How can a small protein grip a surface where hydrophobic side chains lie among charged residues and loops with exposed backbone? That is the problem posed by this site on the transcriptional activator CzcR from an unclassified Halodesulfovibrio. All structures and binding effects here come from computation, not experiment.

Target: MPTGAEGHTAFCSGFSFWRPAGVRNVYPEEYGMRKRILVVEDDPNVLEYMINFLQSGDYDAVGAQNGNTALNLASGTPFDLITLNMEMRNDSGAVVYKQLASGNYNRETPFIFVGGPKEIHQAIPNAVATVTKPFDPDRMLTIIRQTLGE

Starting binder, 72 residues: PSPWQREFREQYDEVAEIAENRPEHREQAESVMALIREALDRLENHSPDDPRTRKAVADAALDVYALFQAAR

Each design changes the template, meaning the best binder so far, and is compared with it. Residues numbered up to 72 are the binder's, and higher numbers are the target's. Binder positions 3 and 4 lie in helix 1, and 54 through 71 in helix 3.

A58 rests against target A123, and D59 grazes K98. Is A58I/D59A predicted to engage the target more strongly?

Result: No, much less strongly, with no reliable pose. Branched isoleucine may crowd A123, though losing an acid near K98 could also matter.

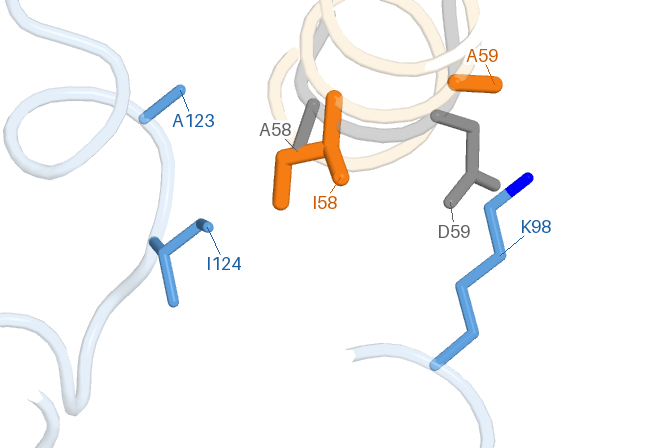
A58I/D59A near target K98, A123 and I124, with old side chains gray, new ones orange and target residues blue. Dashes in these pictures mark polar contacts in a single prediction; a bond that most other predictions lack is treated as absent in the text.

D63 forms a salt bridge with target K98, while A71 makes no lasting contact. Is predicted binding enhanced by D63G/A71L?

Result: No, diminished, and the pose becomes uncertain. Glycine cannot pair with lysine and tends to loosen helices, making it the likelier cause.

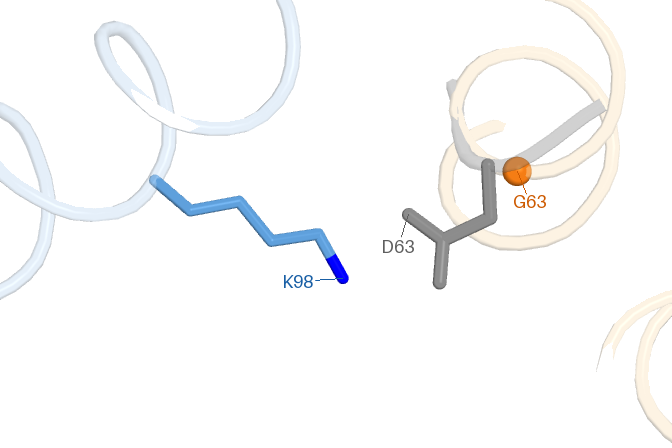
D63G beside target K98.

R54 skims target residues Q122 to P125, and A58 meets A123. How does R54E/A58Y stack up against the template on predicted binding?

Result: Far behind, without a dependable pose. Tyrosine may be too bulky here, but its effect cannot be separated from the charge reversal.

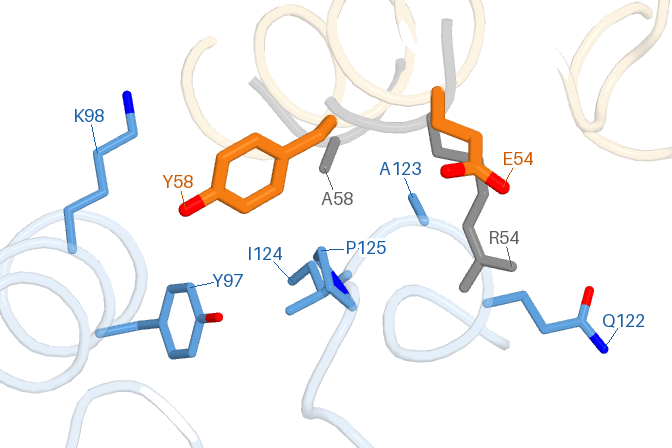
R54E/A58Y near target Q122, A123, I124 and P125.

A58V/D63R replaces the alanine against target A123 and the acid paired with K98. Is its effect on predicted affinity enhancing, neutral or detrimental?

Result: Strongly detrimental, leaving the binder's placement unresolved. Arginine probably repels K98, and valine may fit the helix poorly.

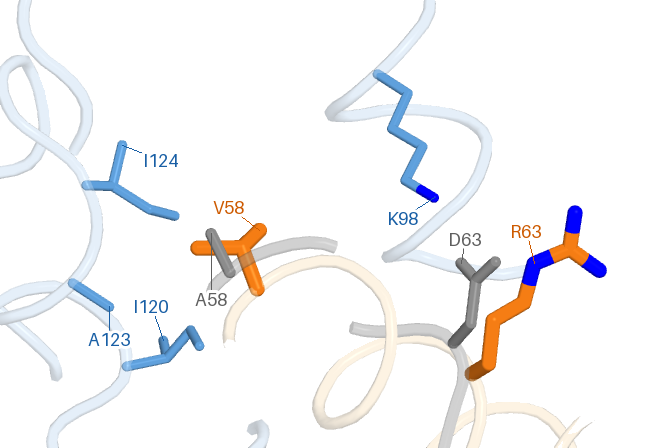
A58V/D63R near target K98, A123 and I124.

R54Y/A58D alters the light contact along target Q122 to P125 and the packing on A123. Should it bind more strongly in the model?

Result: No, far less strongly, and no clear pose emerges. Aspartate may have to shed water against a nonpolar surface, although the tyrosine could contribute.

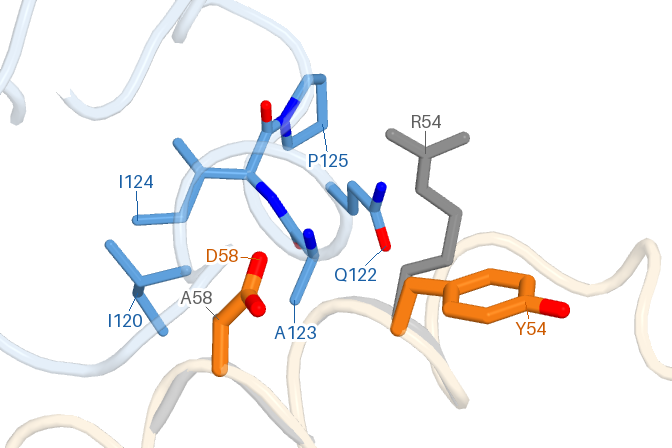
R54Y/A58D overlaid on the template's pose, near target Q122, A123, I124 and P125.

L62 nestles among target A94, Y97, K98, I120 and I124. Y65 lies against M86, G116 and P117, hydrogen bonding to the G116 backbone. Does L62K/Y65H enhance predicted binding?

Result: No, it is greatly diminished, with no trustworthy pose. Lysine would put a positive charge in a largely hydrophobic patch beside K98, a plausible cause.

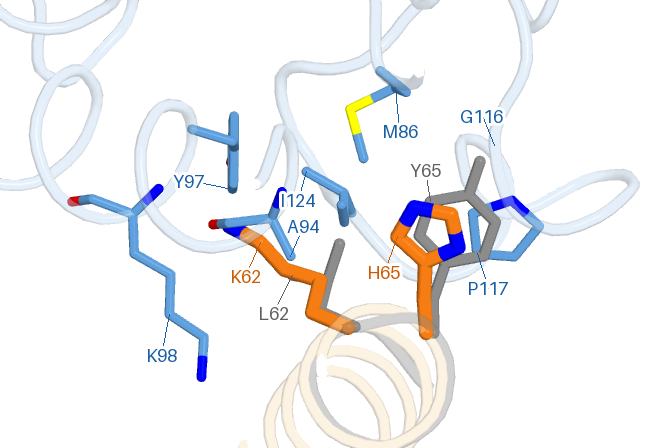
L62K/Y65H overlaid on the template's pose, near target M86, Y97, K98 and P117.

A58 touches target A123, and L62 covers the neighboring hydrophobic patch. Where does A58S/L62K stand against the template on modelled binding?

Result: Far behind, again without a settled pose. Two large losses now share L62K, which points toward the lysine without clearing serine.

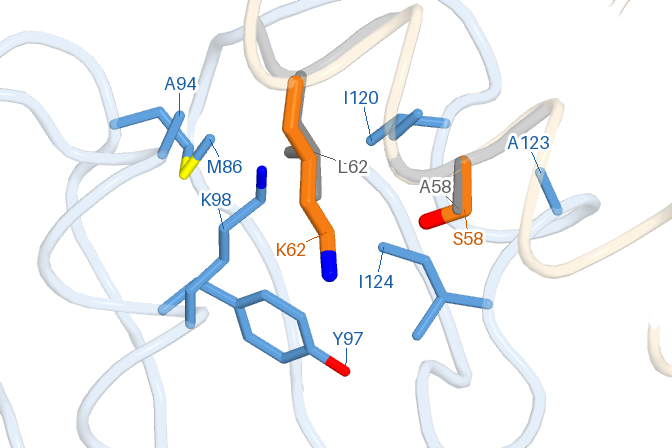
A58S/L62K overlaid on the template's pose, near target Y97, K98, A123 and I124.

W4 brushes target E119 and I120, while D63 pairs with K98. Would you class W4Q/D63G as enhancing, neutral or detrimental to predicted affinity?

Result: Strongly detrimental, with the pose in doubt. The drop exceeds that of D63G/A71L, so tryptophan may matter more than its light contact suggests.

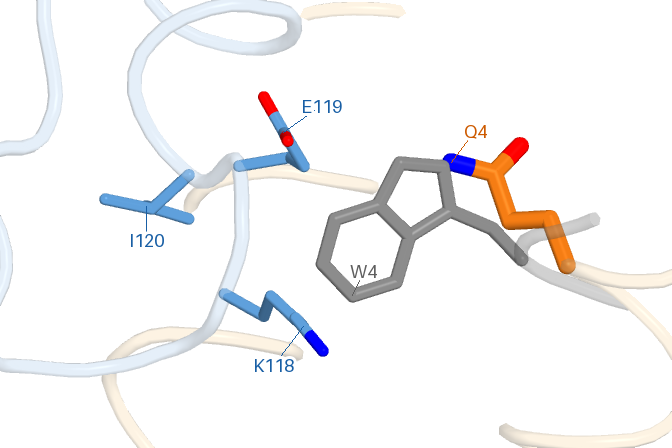
W4Q overlaid on the template's pose, near target K118, E119 and I120.

P3 has no persistent target contact, and Y65 sits against M86, G116 and P117. Is P3K/Y65H expected to engage the target more strongly?

Result: Yes, more strongly, and it becomes the template. K3 lies against target E119 and forms a salt bridge with it. H65 keeps G116 and P117 but hydrogen bonds to the M86 backbone, while V57 gains contact with A123. The new charge pair may help, though neither change is tested alone.

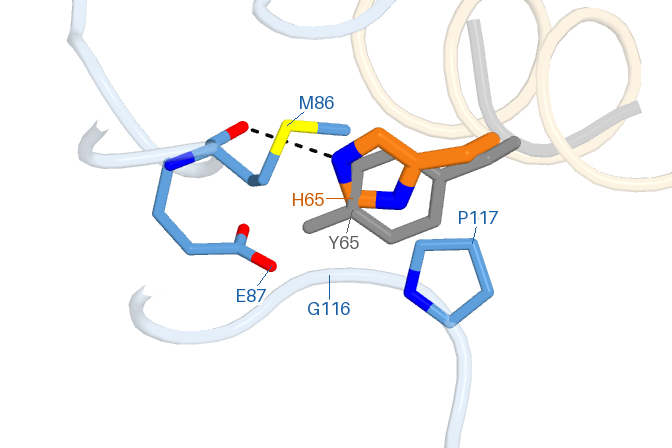
Y65H near target M86, G116 and P117.

A61 only grazes target P117 and I120, and Q69 now hydrogen bonds to the M88 backbone. Is computed binding enhanced by A61V/Q69H?

Result: Yes, enhanced, and both changes carry forward. V61 packs against I120 and A123. H69 keeps the M88 bond, adds one to the D91 backbone and touches S92. W4 shifts from I120 to Q122 and A123, H65 reaches A94, V57 leaves A123, and L62 leaves I120. Fuller packing and a better grip on the loop may both contribute.

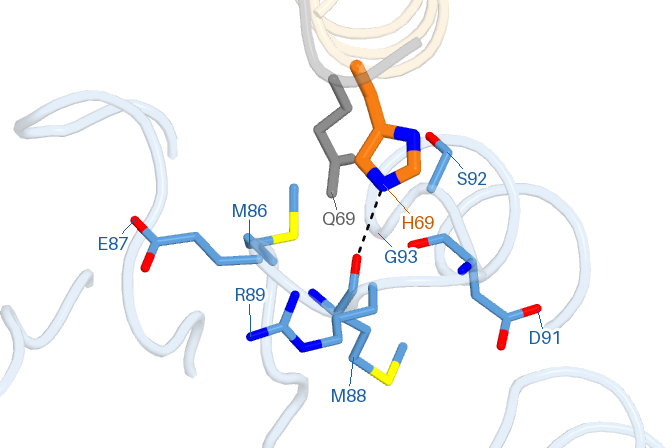
Q69H near target M88, D91 and S92.

H65 hydrogen bonds to the target's M86 backbone and contacts M86, A94 and P117. How does H65E compare with the template on predicted binding?

Result: Ahead of it, making this the new template. E65 retains only the packing on A94 and P117, so contacts do not explain the gain. Negative charge may suit a site bordered by basic residues, although no salt bridge appears.

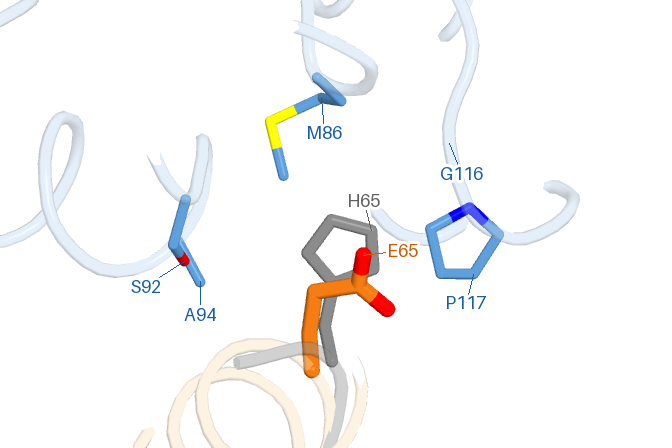
H65E near target M86, A94 and P117.

E65 rests on target A94 and P117. H69 bonds to the M88 and D91 backbones and touches D91 and S92. Is E65H/H69Q enhancing, neutral or detrimental to modelled affinity?

Result: Strongly detrimental. H65 regains the M86 bond but lacks A94, Q69 holds only M88, and binder R72 loses its bond to the R89 backbone. Reverting position 65 undoes the previous gain, and the weaker hold on the loop probably adds to the loss.

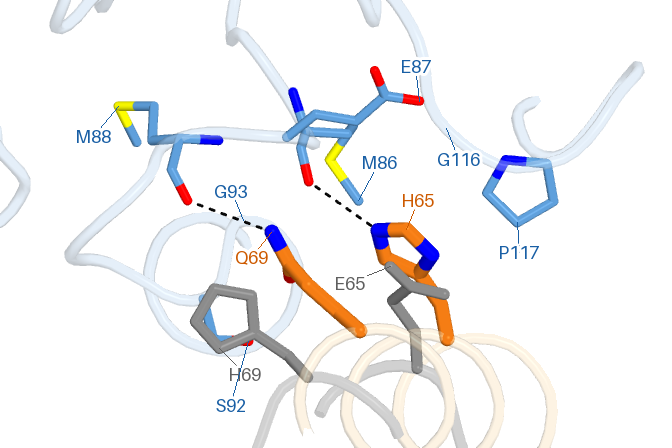
E65H/H69Q near target M86, M88, S92 and P117.

K3 pairs with target E119, and H69 contacts M88, D91 and S92. Will K3R/H69W let the binder engage more strongly in the prediction?

Result: Yes, more strongly, and the template takes both changes. R3 trades the salt bridge for hydrogen bonds to Q122 and the K118 and E119 backbones. W69 preserves the loop contacts and adds packing on N90. Arginine's extra donors and tryptophan's broader ring are both plausible contributors.

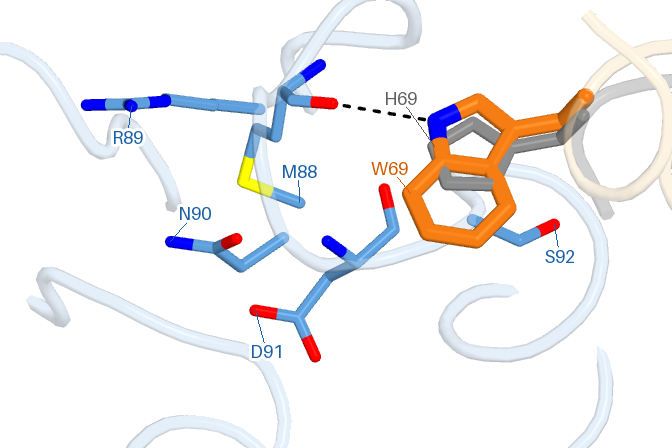
H69W near target M88, N90, D91 and S92.

A58 now just skims target A123, I124 and P125. W69 bonds to the M88 and D91 backbones and covers N90 to S92. Is predicted binding enhanced by A58L/W69Y?

Result: No, diminished. L58 packs against I124 and P125, but L62 loses I124. Y69 bonds to the backbone from M88 through D91, yet no longer packs on N90. The added hydrogen bonds apparently do not make up for disturbed packing.

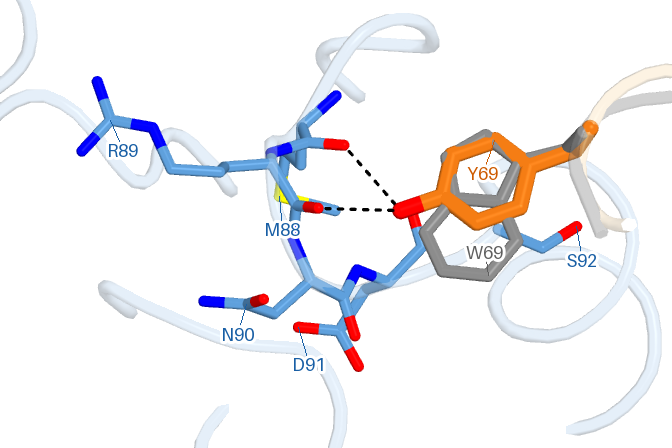
W69Y beside the target loop from M88 to S92.

R3 hydrogen bonds to target K118, E119 and Q122, while L62 contacts A94, Y97, K98 and I124. How does R3Y/L62I stack up against the template on computed binding?

Result: Behind it. I62 keeps leucine's partners, but Y3 merely brushes K118. W4 also loses Q122, and W69 loses its D91 bond. The missing arginine bonds seem the likelier cause, though isoleucine's shape may contribute.

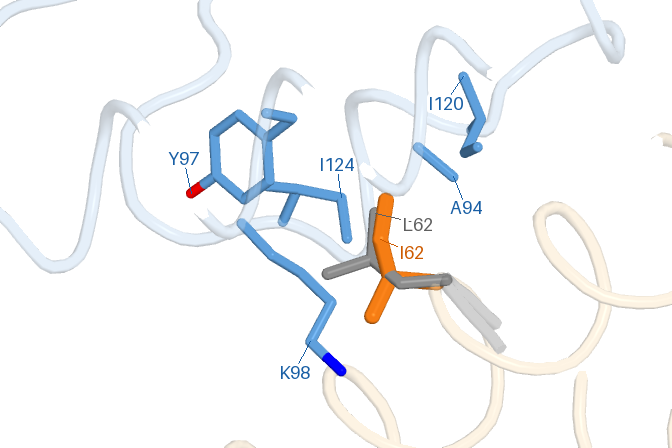
L62I among target A94, Y97, K98 and I124.

A58 lightly touches target A123 to P125, and L62 sits on the patch around Y97. Is A58D/L62R enhancing, neutral or detrimental to predicted affinity?

Result: Strongly detrimental, with no convincing pose. Both changes bring charge to mostly nonpolar surface, where giving up water is probably costly.

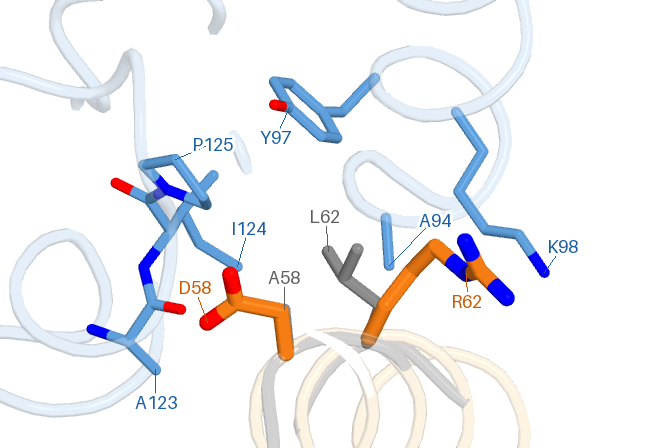
A58D/L62R overlaid on the template's pose, near target Y97, K98, A123 and I124.

E65 packs against target A94 and P117. Is E65K predicted to engage the target more strongly?

Result: No, far less strongly. K65 keeps both contacts and adds M86, but R3 loses its Q122 bond and W69 its M88 bond. Since glutamate also outperforms histidine, charge seems to matter more here than extra contact.

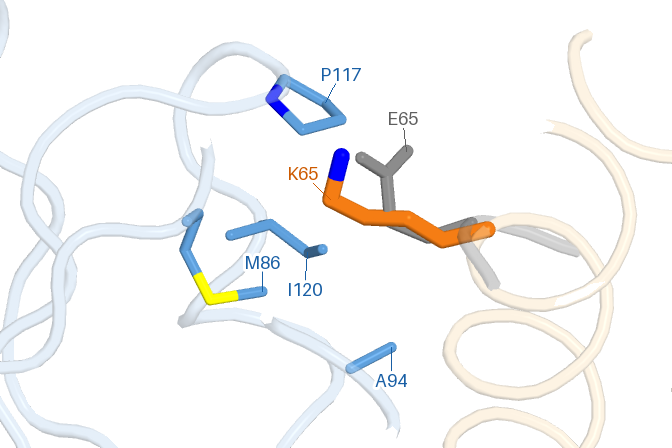
E65K near target M86, A94 and P117.

E65 meets target A94 and P117, and A66 grazes S92, A94 and V95. Is modelled binding enhanced by E65K/A66L?

Result: No, greatly diminished, and the binder has no reliable placement. Lysine alone already causes a large loss. Leucine does not rescue it and may add crowding.

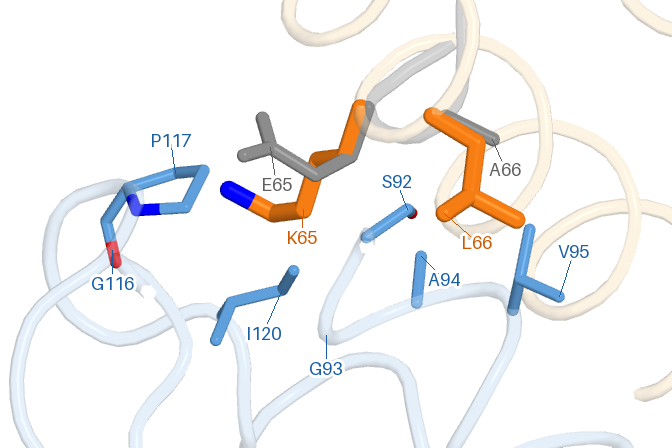
E65K/A66L overlaid on the template's pose, near target S92, A94, V95 and P117.

The best design overall is the template reached with K3R/H69W, which differs from the start by P3R/A61V/Y65E/Q69W. It is predicted to bind far better than the start, with a confidently modelled interface.

Final binder: PSRWQREFREQYDEVAEIAENRPEHREQAESVMALIREALDRLENHSPDDPRTRKAVADAVLDVEALFWAAR

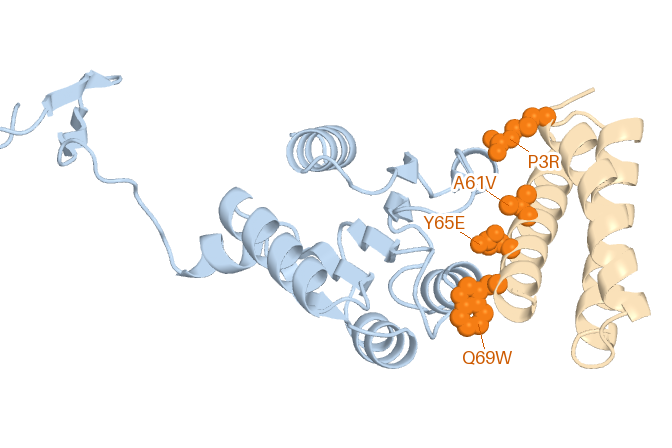
The final complex, with the target pale blue, the binder pale orange and side chains that differ from the start as orange spheres.

The predictions favor a hydrophobic center on helix 3, with leucine at 62 against target A94, Y97, K98 and I124, and valine at 61 against I120 and A123. Beside it they favor two acids: aspartate at 63 to pair with K98, and glutamate at 65 against A94 and P117. At one edge, tryptophan at 69 covers the loop from M88 to S92, while R72, in the binder's tail, bonds to the R89 backbone. At the other, arginine at 3 bonds to K118, E119 and Q122, and tryptophan at 4 packs on Q122 and A123.

The predictions disfavor lysine at 65 most directly. They also argue against positive charge at 62, giving up the acid at 63 and replacing alanine at 58, although that evidence comes entirely from paired changes.